Side-chain changes in a nanobody against an HTH deoR-type domain-containing protein

Target, a bacterial HTH deoR-type domain-containing protein: MDMTVWLEYFVEGLTAQLAEVRERGEQAIRRDMLVKEHMLSDRQARALAHILEHGSLTIKDFEGLCPDVNRRSLQRDLKTMVDLGLIVTEGETHQLCYRLAEGN

Starting nanobody, numbered sequentially like the target: QVQLVESGGGLVRPGGSLRLSCAASGSTVSDLLMGWYRQAPGKQRELVARILSSGSTQYADSVKGRFTISRDNAKNAVYLQMNSLKPEDTAVYYCNAVRAGRIRLDYWGQGTQVTVSS

The two are predicted to dock like this:
């Protein structure tokens, strides 16, 4: 068995795992800073977490995150986040989604 | 460009009151998220109060019931009425304006010193 090949495989695997851990930590810190700075509610923090993880959020996604809350309240939550300069709308009507505003 | 100029800081005894003013130019304050932040020596800058374009207000827990943010669209200004001042309110107070959009833009004043001391 060529120990050099095994060591290279092991180091590549460890390097990838360390990079993933670092990226997750940086995203968690970023999320926590934005939640604190904008005084977000628990629902809004969940919406933000989804946006940071997936790039965007629809009202249907938000209903899935908060199944016991009516759509009107969730739309109000998102409008407040838009007014705070945290997120922006993209698309129209049935394809409307929310993304993080640049500069955050 | 939005320009912000704070005034109204000073020295006051505990229990006293001050009113801070922030005059804005380059944009209408009713179109912006306006706020007050403060920074004490050796501490991070913290949010004190915020007024959204809708007129809704938010306050840090440490100032609720004592401070009131307001907006005067005719004078293009925002105010912070500070009552029942405590030594821990001592800080430089900064006016902040945010223009929301695809690119979030923050504007800051140069600050006004508030000192609460015997």
């Amino acid at each position: 068995m060529d120990m050099t090949v095994w060591l290279e495989y092991f180091v590549e695997g460890l390097t990838a795992q360390l990079a993933e851990v670092r990226e997750r930590g940086e995203q968690a810190i970023r999320r926590d800073m934005l939640v604190k700075e904008h005084m977000l509610s628990d629902r809004q923090a969940r919406a933000l977490a989804h946006i940071l993880e997936h790039g965007s959020l629809t009202i249907k996604d938000f209903e899935g995150l908060c199944p016991d809350v009516n759509r009107r309240s969730l739309q109000r939550d998102l409008k407040t986040m838009v007014d705070l300069g945290l997120i922006v709308t993209e698309g129209e009507t049935h394809q409307l989604c929310y993304r993080l505003a640049e500069g955050n | 460009q939005v320009q912000l100029v704070e005034s109204g800081g000073g020295l006051v005894r505990p229990g006293g009151s001050l009113r801070l003013s922030c005059a804005a130019s380059g944009s209408t304050v009713s179109d912006l998220l306006m706020g007050w932040y403060r920074q004490a020596p050796g501490k991070q800058r913290e949010l004190v109060a915020r007024i959204l374009s809708s007129g809704s207000t938010q306050y840090a827990d440490s100032v609720k019931g004592r401070f009131t943010i307001s907006r005067d669209n005719a004078k293009n200004a925002v105010y912070l009425q500070m009552n029942s001042l405590k030594p821990e309110d001592t800080a430089v107070y900064y006016c902040n304006a945010v223009r929301a959009g695809r690119i979030r833009l923050d504007y800051w004043g140069q600050g006004t010193q508030v000192t609460v001391s015997s």

Every structure and every effect on binding described here is computed, not measured.

Trial 1. R102H and R104Y replace two CDR3 arginines, both of which hydrogen-bond backbone to backbone with target Glu102. Arg102 also forms a salt bridge with target Glu90, and Arg104 bonds to the target's Leu84 backbone. Carrying these changes, the binder is predicted to attach less firmly. No reliable pose emerges, though losing two cations beside acidic residues may contribute.

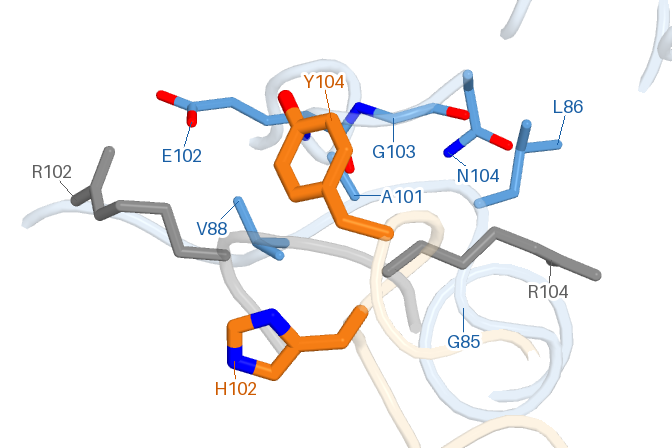
R102H and R104Y overlaid on the parent's pose near target Val88, Glu102 and Asn104, with old side chains gray, new ones orange and target residues blue. In every panel, a dashed line is a polar contact in that particular model; a bond that most other predictions lack is treated as absent in the text.

Trial 2. R50V, R102F and R104E remove the same arginines and a third, in CDR2, that hydrogen-bonds to the target's Glu37 backbone. Predicted affinity decreases relative to the parent sequence, still the starting design. The binder's placement is uncertain, but none of the replacements can donate a side-chain hydrogen bond as arginine does.

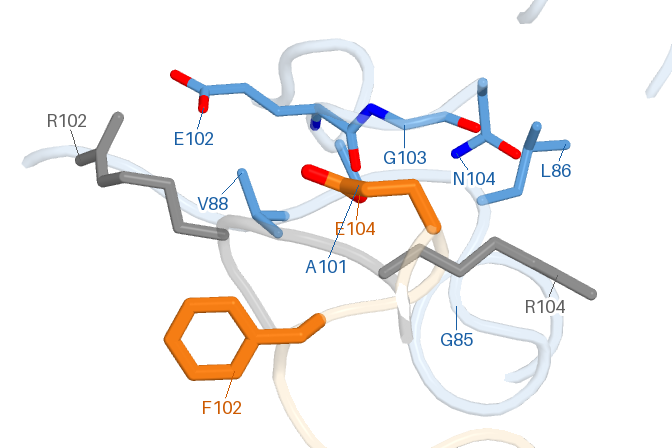
R102F and R104E overlaid on the parent's pose near target Val88, Glu102 and Asn104.

Trial 3. S56E alters a CDR2 serine with no steady contact, I103T a CDR3 isoleucine resting against target Glu102, and R104K the arginine bonded to the target's Leu84 and Glu102. In the model, the combination helps binding and becomes the parent sequence. Glu56 grazes target Thr80, Thr103 adds a hydrogen bond to Glu102, and binder Gln58 settles against target Met39. Lys104 gives up the Leu84 bond but keeps the one to Glu102, bonds to target His38 and Asn104, and lies against Gly85. The richer polar network probably explains the gain, though no single change can be credited.

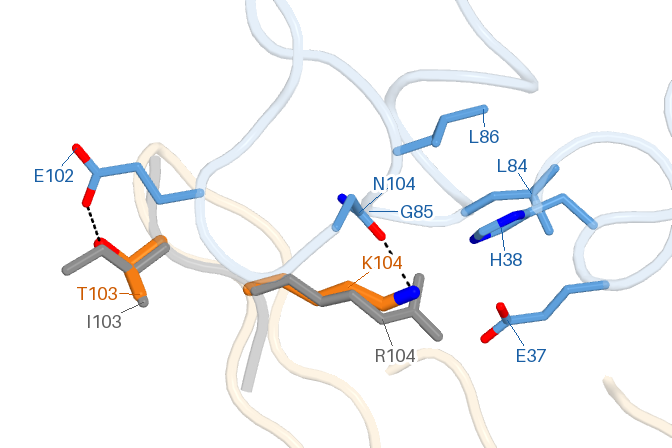
R104K and I103T with target His38, Gly85, Glu102 and Asn104.

Trial 4. L33V shortens a CDR1 leucine lying against target Leu84, and E56R reverses the charge beside target Thr80. The binder is expected to attach less firmly. Val33 still meets Leu84, Arg56 bonds to Thr80, and Lys104 gains a salt bridge with target Glu37. Binder Asp106 also comes near Glu37, and that repulsion may offset the new bonds.

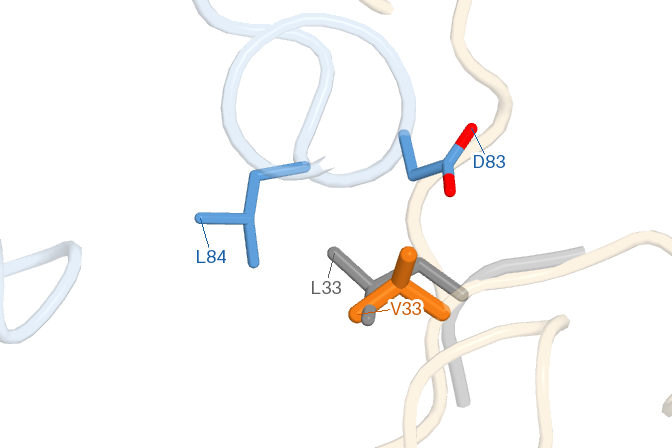
L33V beside target Asp83 and Leu84.

Trial 5. T28S in CDR1 and D106E in CDR3 alter residues with no steady hold on the target. Computed affinity increases, and both changes are carried forward. Neither new residue makes a lasting contact. Binder Leu52 gains packing against target Asp83, but the contacts offer little further explanation.

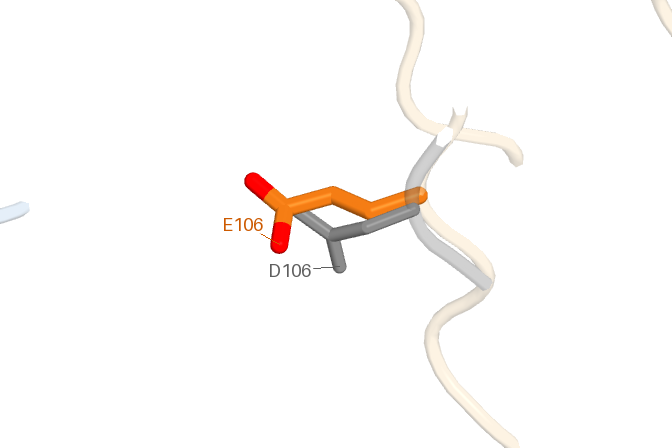
D106E, with no target residue close enough to be drawn.

Trial 6. L33P replaces the leucine against target Leu84, R102Y an arginine now held only by its backbone bond to target Glu102, and K104R the lysine bonded to target His38, Glu102 and Asn104. Together they greatly hinder predicted binding, and no dependable pose is found. Proline may distort CDR1, but its effect cannot be separated from the CDR3 changes.

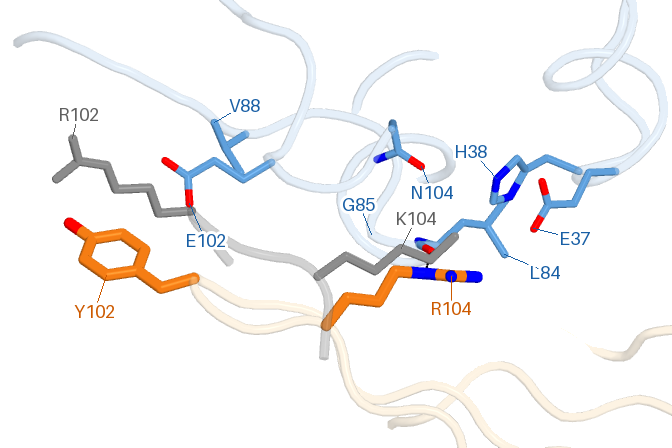
K104R and R102Y near target His38, Glu102 and Asn104.

Trial 7. Y59D in CDR2 and V98Q in CDR3 replace residues that brush target Met39 and Leu84, respectively. The binder is predicted to attach much less firmly. The model cannot place it with confidence; polar groups may be poorly suited to these hydrophobic neighbors, or may unsettle the nanobody itself.

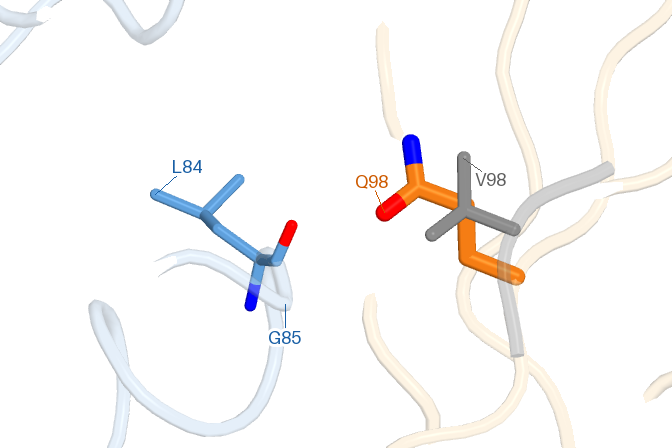
V98Q near target Leu84 and Gly85.

Trial 8. L33A trims the leucine against target Leu84, while Y59W enlarges the aromatic residue at the edge of target Met39. Modelled affinity increases greatly, and this becomes the parent sequence. Ala33 only grazes target Asp83, and Trp59 remains marginal to Met39. The new hydrogen bonds lie elsewhere, from Glu56 to target Thr80 and from Gln58 to the target's His38 backbone. The pair may let CDR2 seat better, although their separate roles are unknown.

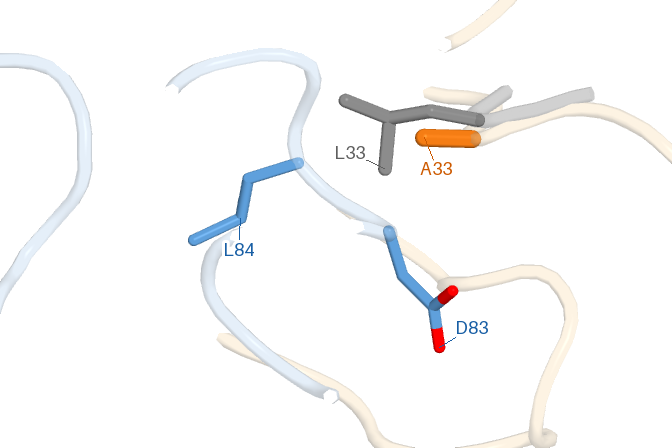
L33A beside target Asp83 and Leu84.

Trial 9. R50Q replaces the arginine that bonds to the target's Glu37 backbone and lies against Leu84; R102H replaces the one paired with the target's Glu102 backbone. These changes are predicted to hinder binding severely. His102 keeps its backbone bond and adds packing, but Gln50 loses Glu37 and scarcely reaches Leu84. Binder Leu52 loses its packing on target Asp83, and Gln58 its hold on His38 and Met39, suggesting that the long arginine at 50 supports the surrounding CDR2 contacts.

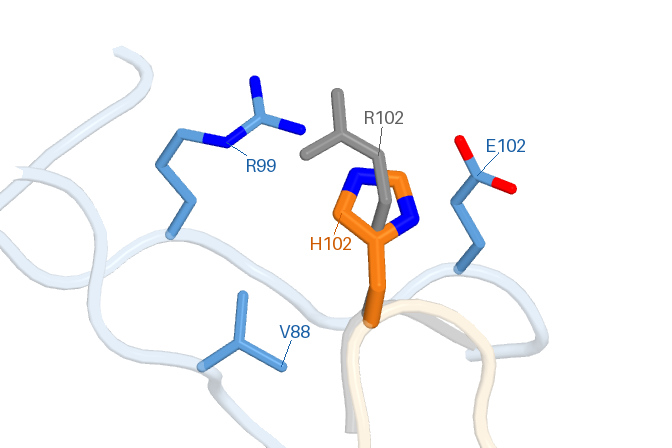
R102H with target Val88, Arg99 and Glu102.

Trial 10. R102E reverses the charge of the residue paired with the target's Glu102 backbone, and K104R replaces the lysine reaching target His38 and Asn104. The binder is expected to attach less firmly. Both backbone bonds survive, but Arg104 trades His38 and Asn104 for the target's Leu84 backbone, and Thr103 loses its hydrogen bond. The thinner network, or the new acid beside the target's glutamate, could be responsible.

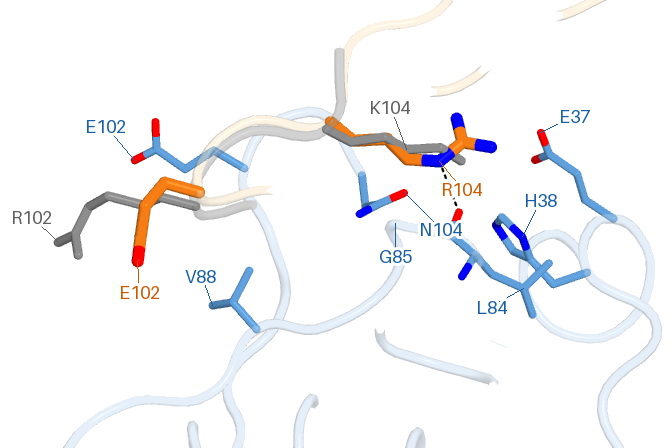
K104R and R102E with target His38, Leu84, Glu102 and Asn104.

Trial 11. R102Y puts an aromatic ring on that same backbone-paired position, again with K104R replacing the lysine bonded to target His38 and Asn104. Predicted affinity decreases sharply. Arg104 behaves as in trial 10, and Tyr102 keeps the backbone bond. Since the two variants differ only at 102, tyrosine appears less suitable there than glutamate, for reasons the contacts do not reveal.

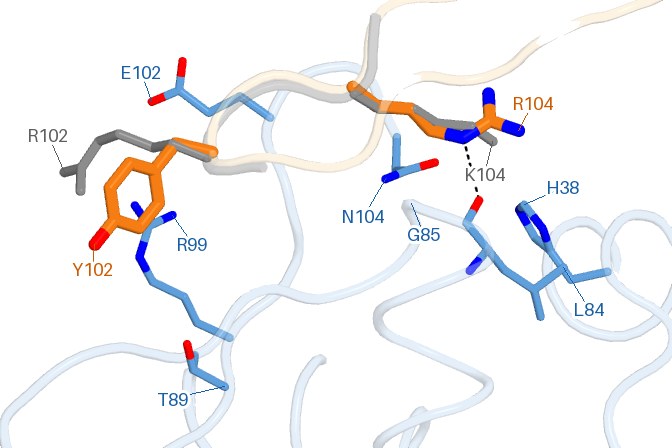
K104R and R102Y with target His38, Leu84, Glu102 and Asn104.

Trial 12. S53N alters a CDR2 serine just touching target Asp83, and V98P a valine skimming target Leu84 and Gly85. In the model, the pair strongly hinders binding and leaves no trustworthy pose. Trial 7 also changed Val98 and fared badly, so this valine may help shape CDR3, though neither trial isolates it.

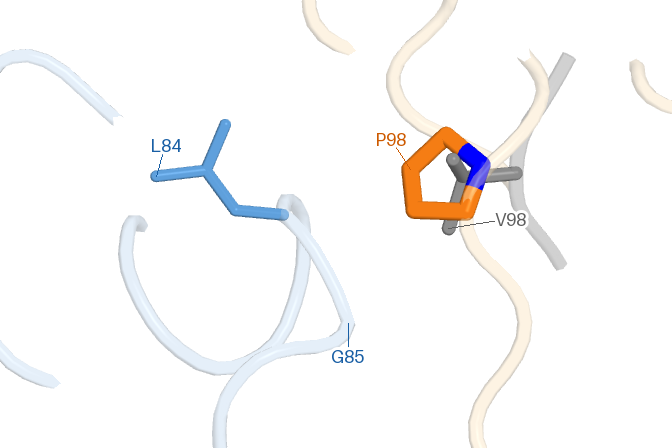
V98P near target Leu84 and Gly85.

Trial 13. L52P replaces the CDR2 leucine resting on target Asp83 and Leu84, while T103V removes the hydroxyl from the threonine bonded to target Glu102. The binder is predicted to attach far less firmly. Pro52 hardly reaches either partner, and Val103 packs without a hydrogen bond. The Glu56 bond to Thr80 and Gln58 packing on Met39 also disappear. New contacts from binder Ser54 and Ala100 to Asp83 apparently cannot compensate.

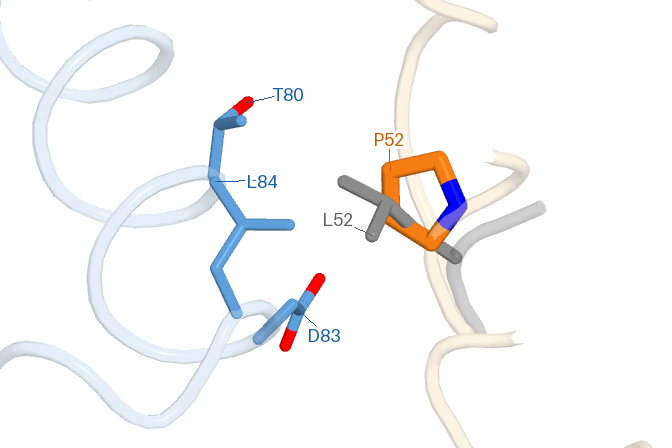
L52P with target Thr80, Asp83 and Leu84.

Trial 14. R50F and Q58F replace the CDR2 residues bonded to the target backbone at Glu37 and His38, which also lie against Leu84 and Met39. Computed affinity decreases steeply. The pose shifts, leaving Phe50 on Leu84 and Phe58 on target Thr80, and Glu56 loses its bond. Phenylalanine offers no hydrogen-bonding group, which probably matters beside this accessible backbone.

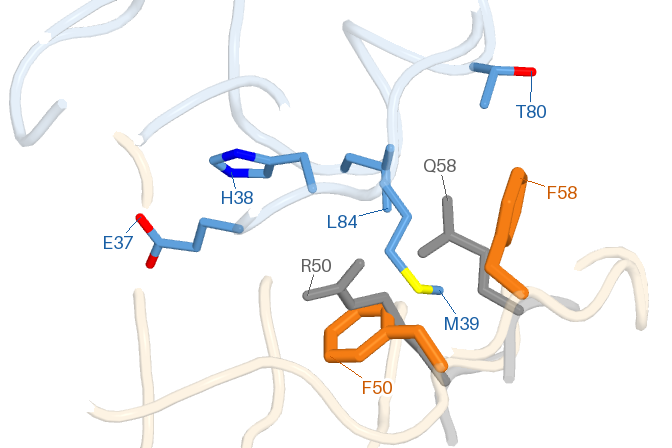
Q58F and R50F with target Glu37, His38, Met39, Thr80 and Leu84.

Trial 15. L52I reshapes the leucine on target Asp83 and Leu84, Q58G removes the side chain engaging target His38 and Met39, and T103S trims the threonine on target Glu102. The set is predicted to hinder binding greatly. Ile52 adds packing on Thr80, and Ser103 keeps its hydrogen bond but not its packing. Gly58 loses His38 and only brushes Met39, while Arg50 loses target Glu37 and Lys104 loses Gly85. Losing both bonds to the Glu37 and His38 backbone is a plausible cause.

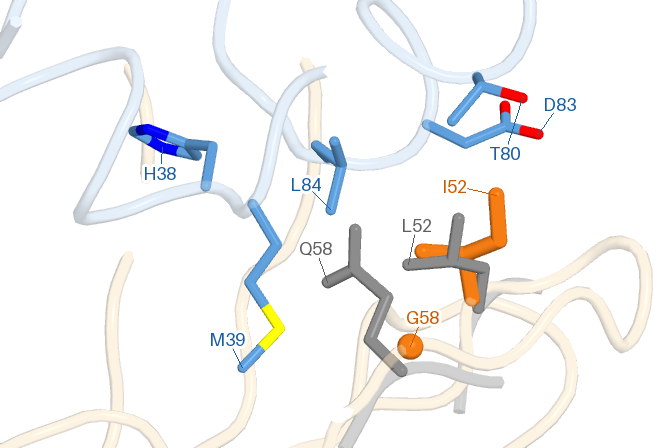
L52I and Q58G with target His38, Met39, Thr80, Asp83 and Leu84.

Trial 16. S54N alters a CDR2 serine grazing target Asp83, while Q58Y and K104T replace the two residues hydrogen-bonded to target His38. The binder is expected to attach much less firmly. Its placement is unresolved, but threonine is probably too short to do lysine's work, and tyrosine may not reproduce glutamine's bond.

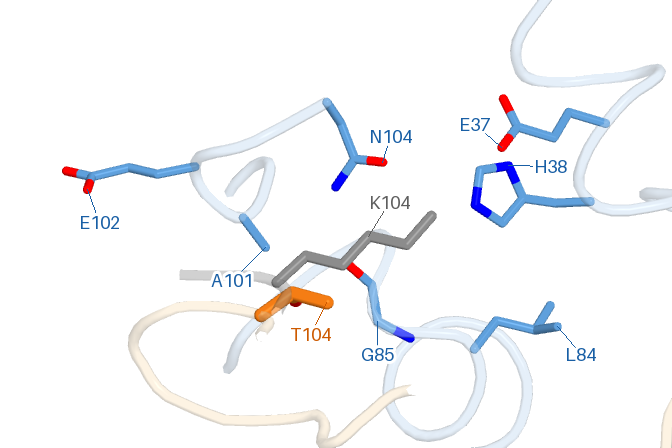
K104T overlaid on the parent's pose near target His38, Gly85, Glu102 and Asn104.

The best design is that of trial 8, carrying T28S, L33A, S56E, Y59W, I103T, R104K and D106E. It has a confidently modelled interface and is predicted to bind far better than the start.

Its sequence: QVQLVESGGGLVRPGGSLRLSCAASGSSVSDLAMGWYRQAPGKQRELVARILSSGETQWADSVKGRFTISRDNAKNAVYLQMNSLKPEDTAVYYCNAVRAGRTKLEYWGQGTQVTVSS

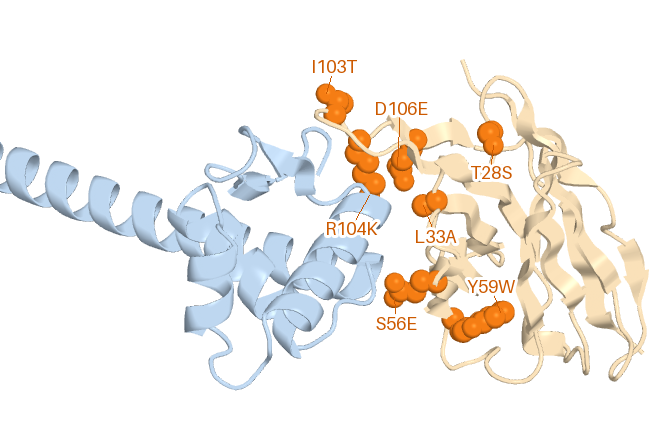
The final complex, with the target pale blue, the binder pale orange and the side chains that differ from the start as orange spheres.

Against this target, the predictions favor hydrogen bonds arranged around a modest hydrophobic contact. In CDR2, they favor long polar side chains: Arg50 and Gln58 for the target's Glu37 and His38 backbone, and Glu56 for Thr80. Binder Leu52 covers target Asp83 and Leu84, while framework Leu47 meets Met39. In CDR3, they favor Arg102 and Lys104 pairing with the target's Glu102 backbone, a small hydroxyl-bearing residue such as Thr103 between them, and the lysine reaching target His38 and Asn104. Small Ala33 together with aromatic Trp59 is also favored, although both make only light contact.

The predictions disfavor variants that put proline at 33, 52 or 98, put aromatic rings at 50, 58, 102 or 104, or remove the bonding groups at 50 and 58. Binder Glu106 remains close to target Glu37, a like-charge pairing that the best design tolerates. Every trial combines changes, so these preferences are better supported in combination than for any one residue.